Q: The target is a bacterial BolA-like protein: MSLYSEIIDSLNKSIDPENIFLENESAMHNVPPDSETHFKLVIVADDFIGMSKLNRHKVIYKTLSEIMKKIHALSIQAFTKDEYKSNPIILNSPDCSKKHP

The starting design is a 72-residue minibinder: SARERRVKMLVREMRRILRAMERFIEAGDADRLVPKYMELMNLKGLFRRDFPKNPYAQQVLREAEEVEKKGP

Here is the predicted structure of the unmutated complex.
Amino acid sequence: MSLYSEIIDSLNKSIDPENIFLENESAMHNVPPDSETHFKLVIVADDFIGMSKLNRHKVIYKTLSEIMKKIHALSIQAFTKDEYKSNPIILNSPDCSKKHP
Amino acid sequence: SARERRVKMLVREMRRILRAMERFIEAGDADRLVPKYMELMNLKGLFRRDFPKNPYAQQVLREAEEVEKKGP
Repeated sequence: MSLYSEIIDSLNKSIDPENIFLENESAMHNVPPDSETHFKLVIVADDFIGMSKLNRHKVIYKTLSEIMKKIHALSIQAFTKDEYKSNPIILNSPDCSKKHP
Repeated sequence: SARERRVKMLVREMRRILRAMERFIEAGDADRLVPKYMELMNLKGLFRRDFPKNPYAQQVLREAEEVEKKGP
């Protein structure tokens, strides 16, 4: 079972997100091929409404506490649905019309 | 040794992060606090993975827990 899959499963169980975007960025670092050491997470969940930016990160790190022992780095952006709609980077990509999953 | 020198360097880096976090907490500067918190969590992971029984790492992890209690 990959760490990628473990991260997705853990987040879905705890936070009930509308969207998860998870990228294995390990190849950008000086690590062996096929490593699962560096991840970038963008997560969209209305569970974050009313939470400070810091508390959203705390909830995510708590959810992933065992996984954090196995990876080297995790970068997090945590949005509510309304905040995510206001972030044109993903909505304006050339493939944006296919952001259906 | 090289390993001992590395853990001491990382402990100094952790303490620098913790001091920055304390300043941002006192200032109410959430925009600067969040990136520092992410740096803290990554470095905690490194200590737990690479130096799990090292007493300097264990001490600085306890220091980190105390600073985390101060956050909003």

A: Every structure and binding outcome here comes from prediction, with nothing measured.

Q: The first trial changes binder methionine 41 to leucine and glutamate 68 to phenylalanine. What happens?

A: Met41, in helix 2, rests against target Tyr61, and Glu68, in helix 3, grazes target Lys58. The variant is a poorer predicted binder, so the start remains the running best. It has no reliable placement on the target. Branched leucine may fit Tyr61 less well, but either substitution could be responsible.

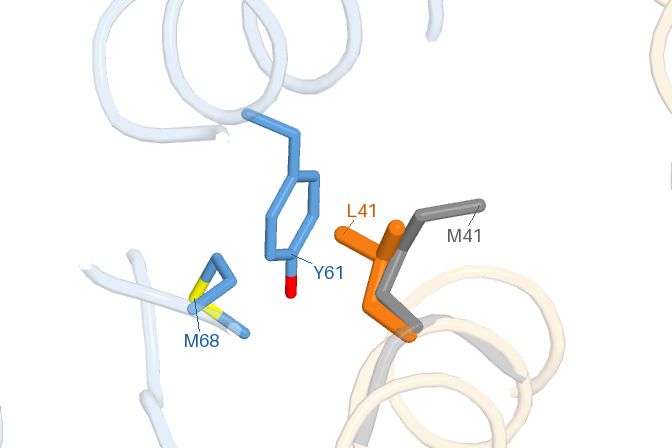
Methionine 41 to leucine is overlaid on the earlier pose near target Tyr61 and Met68, with the old side chain gray, the new one orange and target residues blue. In every panel, a dashed line is a polar contact in that particular model; the text follows the consensus of the predictions, so the two can differ.

Q: What about tyrosine 37 to valine?

A: This helix 2 tyrosine touches target Leu54, His57, Lys58 and Tyr61. Predicted affinity decreases, and the substitution is dropped. The binding position becomes uncertain, probably because valine is too short to span those four residues.

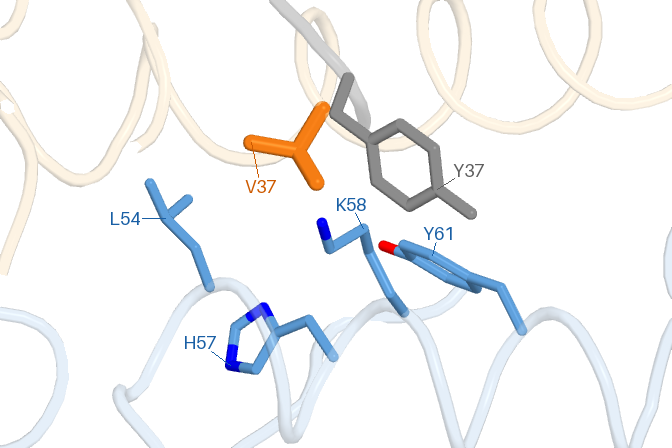
Tyrosine 37 to valine is shown with target Leu54, His57, Lys58 and Tyr61.

Q: And asparagine 42 to aspartate?

A: Asn42, in helix 2, meets a target strand, touching Ala73 and hydrogen bonding to the Leu74 backbone. The modelled interface improves, and Asp42 joins the running best. Both contacts persist, so they don't explain the gain. Aspartate has nearly the same shape, and its negative charge may suit this lysine-rich site.

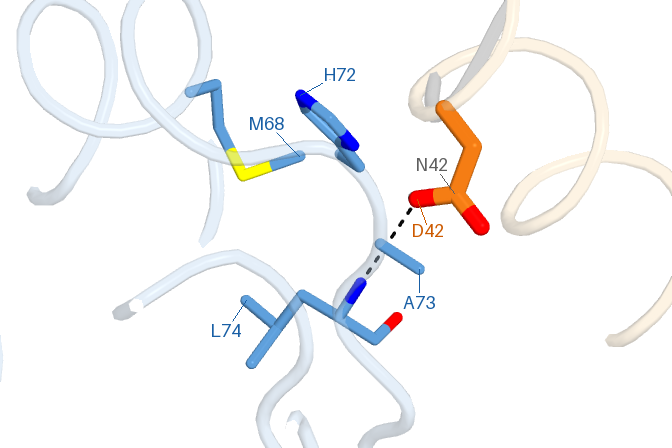
Asparagine 42 to aspartate is shown with target Met68, His72, Ala73 and Leu74.

Q: How do tyrosine 37 to arginine and glutamate 68 to aspartate fare?

A: Binder Tyr37 covers its four-residue patch, including target Lys58, which binder Glu68 also brushes. The pair is predicted to diminish binding sharply and is discarded. No dependable pose emerges. Arginine removes the ring and may be repelled by Lys58, though its effect isn't separated from the aspartate's.

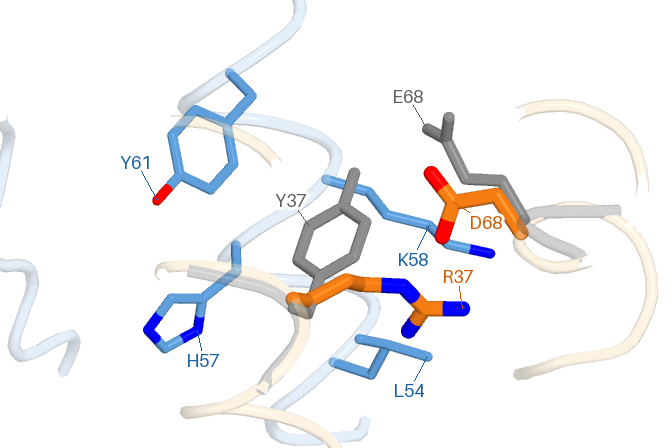
Tyrosine 37 to arginine and glutamate 68 to aspartate are overlaid on the earlier pose beside target Leu54, His57, Lys58 and Tyr61.

Q: What of methionine 41 to phenylalanine with aspartate 42 to asparagine?

A: Met41 contacts target Tyr61, and Asp42 holds the target strand. This is a far poorer predicted binder, so the running best stands. The model cannot place it with confidence. Undoing the aspartate probably costs something, and a rigid ring may also crowd Tyr61.

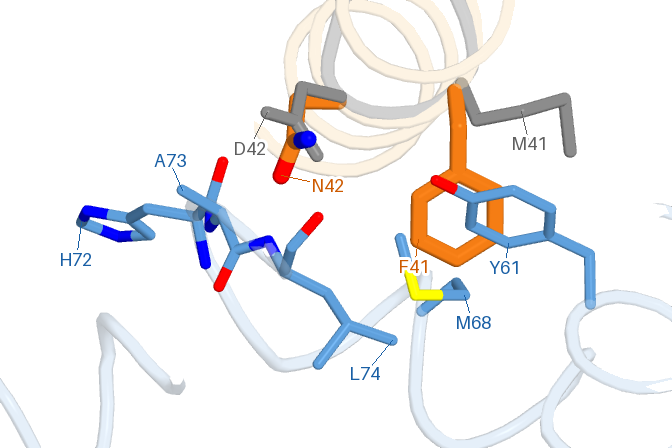
Methionine 41 to phenylalanine and aspartate 42 to asparagine are overlaid on the earlier pose near target Tyr61, Ala73 and Leu74.

Q: The next trial combines valine 34 to leucine, phenylalanine 47 to leucine and glycine 71 to leucine. What follows?

A: In helix 2, Val34 touches target Lys53, Leu54 and His57, while Phe47 has no lasting target contact. Gly71, in the binder's terminal loop, skims target Leu54 and Lys58. Predicted affinity increases, and all three are carried forward.

Leu34 keeps the same partners, Leu47 stays off the interface, and Leu71 now nestles against Leu54 and Lys58. Binder Arg48 gains contact with target Lys69. The binder also loses Asp31's salt bridge to target Lys53, Leu33's contact with target Leu54 and Met38's with target Tyr61. Fuller nonpolar packing from positions 34 and 71 plausibly outweighs those losses, but no single substitution can be credited.

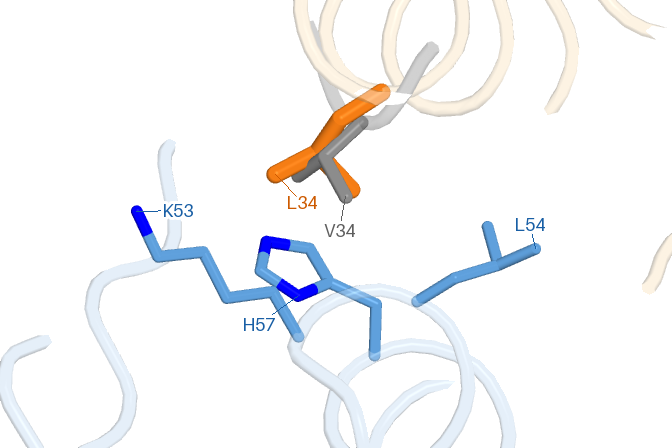
Valine 34 to leucine is shown with target Lys53, Leu54 and His57.

Q: What does aspartate 42 to isoleucine do?

A: Asp42 lies against target Ala73 and bonds to the backbone of target Leu74. The modelled interface deteriorates badly, so aspartate stays. The pose is unresolved, likely because isoleucine's side chain offers neither a hydrogen bond nor a charge.

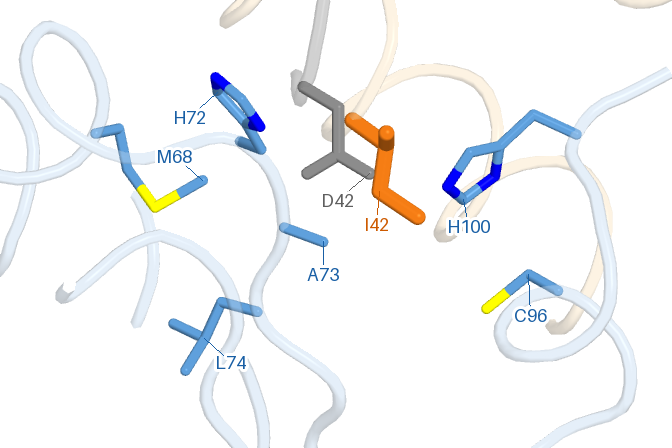
Aspartate 42 to isoleucine is shown with target residues including His72, Ala73 and Leu74.

Q: And leucine 34 to arginine with methionine 38 to tyrosine?

A: Leu34 sits against target Lys53, Leu54 and His57, and Met38, a helical turn along, against target His57 and Ser75. Predicted affinity decreases steeply, and neither is kept. No trustworthy complex is predicted. Positive charge beside Lys53 or a bulky ring beside His57 could be the cause.

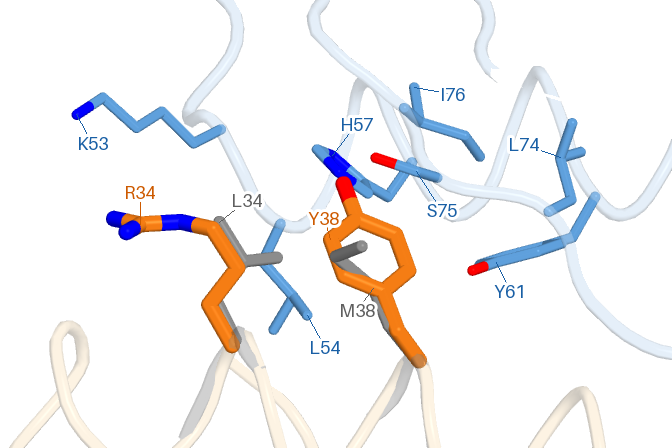
Leucine 34 to arginine and methionine 38 to tyrosine are overlaid on the earlier pose near target Lys53, Leu54, His57 and Ser75.

Q: What about leucine 10 to aspartate and glutamate 13 to glutamine?

A: Both lie in helix 1, without consistent target contact. The variant is a better predicted binder and becomes the running best. Neither new residue steadily touches the target, so the contacts leave this gain unexplained.

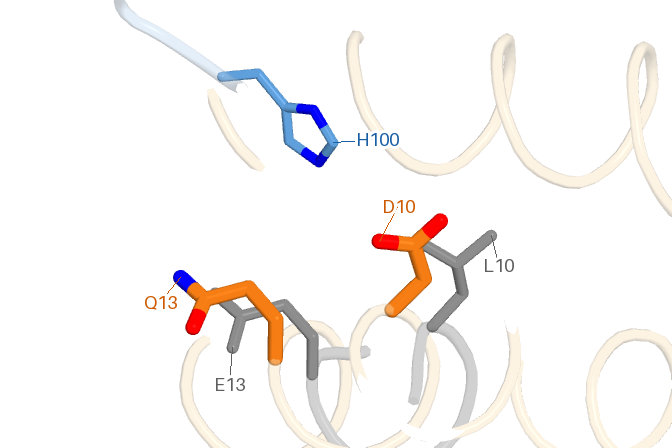
Leucine 10 to aspartate and glutamate 13 to glutamine are shown with target His100.

Q: How does the trial of leucine 34 to tyrosine, glycine 45 to serine and leucine 46 to valine go?

A: All are in helix 2. Leu34 meets target Lys53, Leu54 and His57, Gly45 lightly brushes target Met68 and Lys69, and Leu46 has no regular target partner. Together they are predicted to diminish binding greatly and are dropped. The binder's placement is unreliable. Tyrosine may be too large for position 34, or serine may crowd Met68.

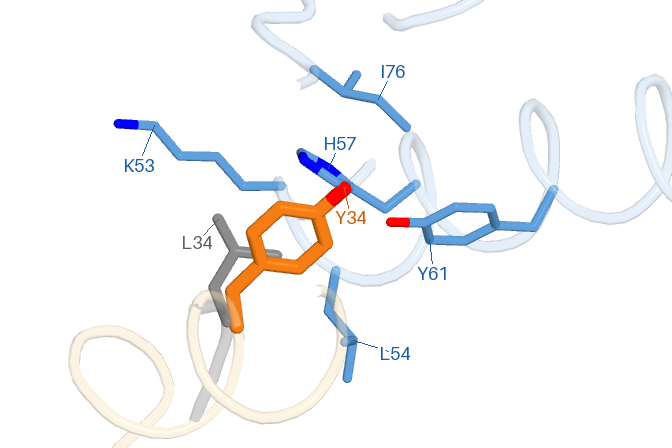
Leucine 34 to tyrosine is overlaid on the earlier pose near target Lys53, Leu54 and His57.

Q: Next come glutamine 13 to arginine, aspartate 42 to asparagine and glycine 45 to asparagine. What is predicted?

A: Gln13 is off the interface, Asp42 holds target Ala73 and Leu74, and Gly45 grazes target Met68 and Lys69. The result is a much poorer predicted binder, and the running best is unchanged.

Arg13 makes no steady contact, Asn42 keeps the strand contacts, and Asn45 touches Met68 and hydrogen bonds to its backbone. Binder Arg49 gains target His72, while binder Met38 and Arg48 lose target Ser75 and Lys69, respectively. An extra hydrogen bond therefore guarantees nothing. The shift toward positive charge may hurt, consistent with the earlier comparison of asparagine and aspartate alone.

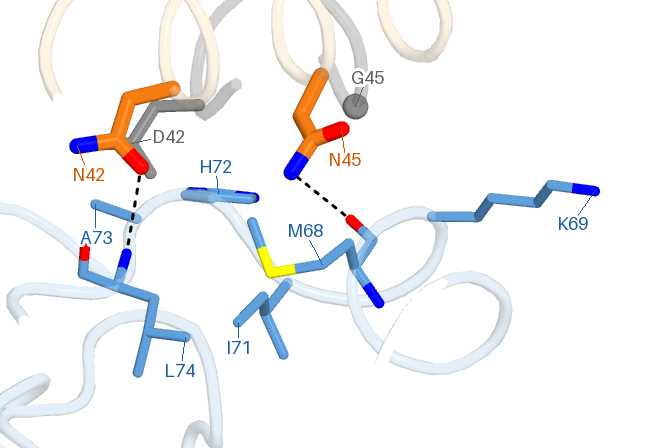
Aspartate 42 to asparagine and glycine 45 to asparagine are shown with target Met68, Lys69, Ala73 and Leu74.

Q: What about leucine 34 to methionine and leucine 46 to methionine?

A: Only Leu34 steadily touches the target, at Lys53, Leu54 and His57. The modelled interface deteriorates severely, so both leucines remain. No clear binding position is found. Position 34 may need a compact, branched shape as well as nonpolar character, although position 46 could contribute.

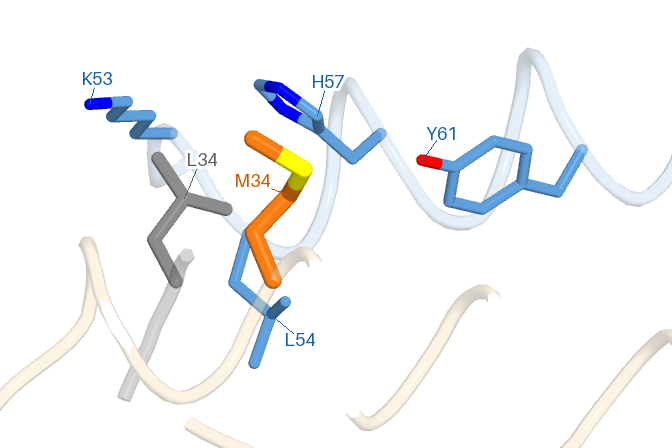
Leucine 34 to methionine is shown with target Lys53, Leu54, His57 and Tyr61.

Q: And aspartate 42 to glycine with arginine 48 to methionine?

A: Asp42 engages target Ala73 and Leu74, and Arg48, further along helix 2, leans on target Lys69. Predicted affinity decreases greatly, and the pair is set aside. Met48 still touches Lys69, but Gly42 loses the strand contacts and only skims target Met68 and His72. Binder Arg49 loses its hydrogen bond to the backbone of target Ile71, while binder Met38 regains target Tyr61. The lost backbone bonds are a likely cause, though neither substitution is tested alone.

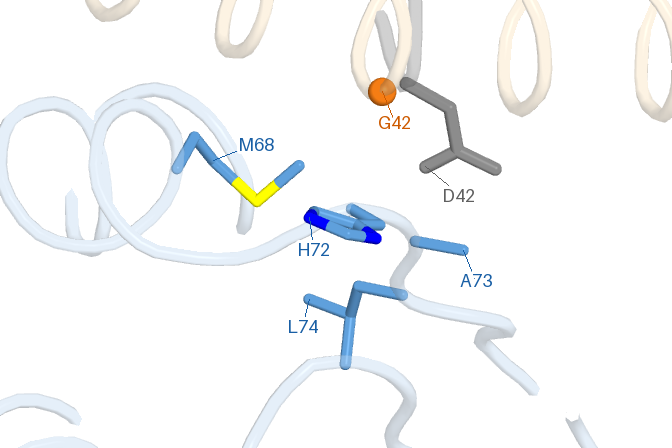
Aspartate 42 to glycine is shown with target Met68, His72, Ala73 and Leu74.

Q: What does glutamate 4 to methionine do?

A: Glu4, in helix 1, has no persistent target contact. Predicted binding is about the same, and the running best keeps glutamate. Methionine finds no partner either, which probably explains the indifference.

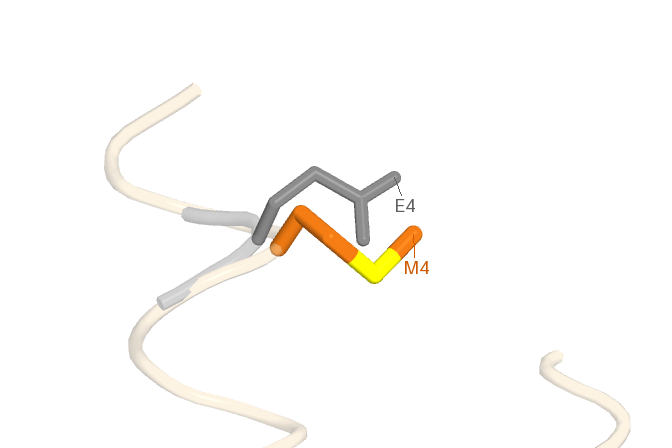
Glutamate 4 to methionine is shown, with no target residue near enough to draw.

Q: How about tyrosine 37 to methionine?

A: Tyr37 lies across target Leu54, His57, Lys58 and Tyr61. The substitution is predicted to diminish binding sharply and is not kept. The complex becomes uncertain, suggesting that a flexible nonpolar chain cannot replace the broad ring.

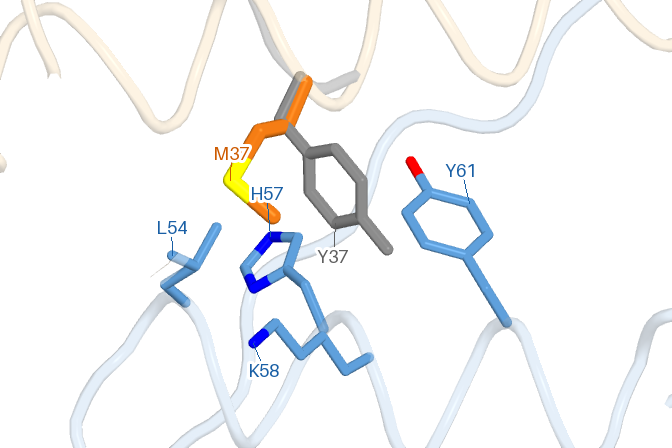
Tyrosine 37 to methionine is overlaid on the earlier pose beside target Leu54, His57, Lys58 and Tyr61.

Q: And tyrosine 37 to isoleucine?

A: The tyrosine has those same four partners. This variant is a far poorer predicted binder, so Tyr37 stays. There is no convincing pose, perhaps because isoleucine, like valine, lacks tyrosine's reach and flat face.

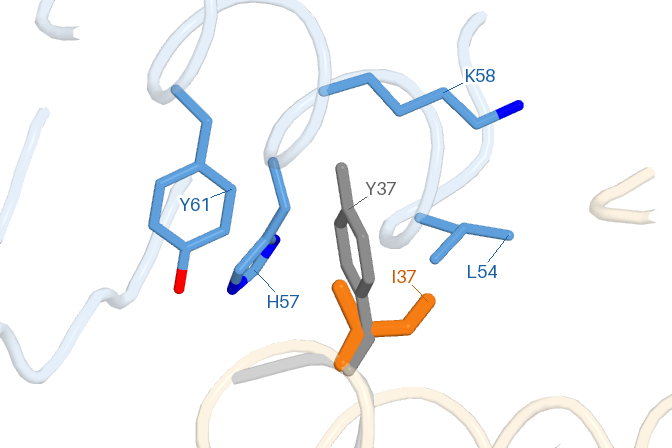
Tyrosine 37 to isoleucine is overlaid on the earlier pose beside target Leu54, His57, Lys58 and Tyr61.

Q: What happens with leucine 71 to arginine?

A: Binder Leu71 rests on target Leu54 and Lys58. The modelled interface deteriorates greatly, and leucine is retained. The variant cannot be placed reliably. Arginine probably packs less well on Leu54 and brings like charge next to Lys58.

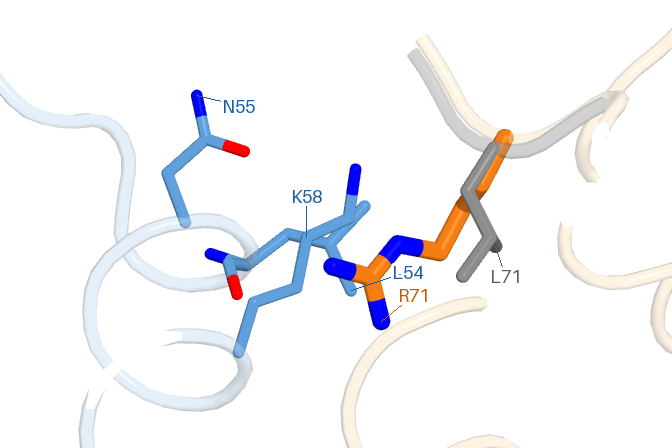
Leucine 71 to arginine is shown with target Leu54, Asn55 and Lys58.

Q: Which design is best overall?

A: The one from the ninth trial, a far better predicted binder than the start, with a confidently modelled interface. It carries leucine 10 to aspartate, glutamate 13 to glutamine, valine 34 to leucine, asparagine 42 to aspartate, phenylalanine 47 to leucine and glycine 71 to leucine.

Its sequence is: SARERRVKMDVRQMRRILRAMERFIEAGDADRLLPKYMELMDLKGLLRRDFPKNPYAQQVLREAEEVEKKLP

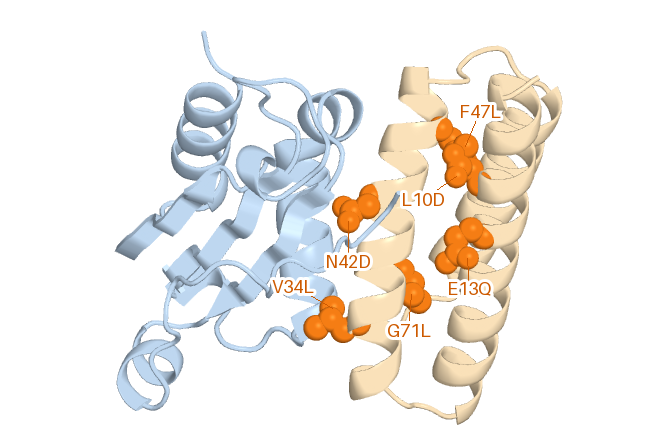
The final complex shows the target in pale blue and the binder in pale orange, with side chains that differ from the start as orange spheres.

Q: What does this target want from a binder?

A: The predictions favor aromatic and nonpolar packing on the target helix from Lys53 to Tyr61. On the binder, that means tyrosine at 37, where every replacement tried fares worse, flanked by leucines at 34 and 71. Methionines at 38 and 41 extend the patch, though they are only varied alongside other substitutions. Binder Pro72 touches target Leu54 and hydrogen bonds through its backbone to target Lys58.

At the target strand, the predictions favor aspartate at binder position 42, pairing negative charge with a hydrogen bond to the backbone of target Leu74. Nearby, binder Arg48 and Arg49 lie against target Lys69, and Arg49 bonds to the backbone of target Ile71.

They disfavor losing the ring at 37, replacing the aspartate at 42 and putting positive charge near the target's lysines, most clearly at binder position 71. Less certainly, since those substitutions come in groups, they also disfavor long or bulky residues at 34 and anything larger than glycine at 45.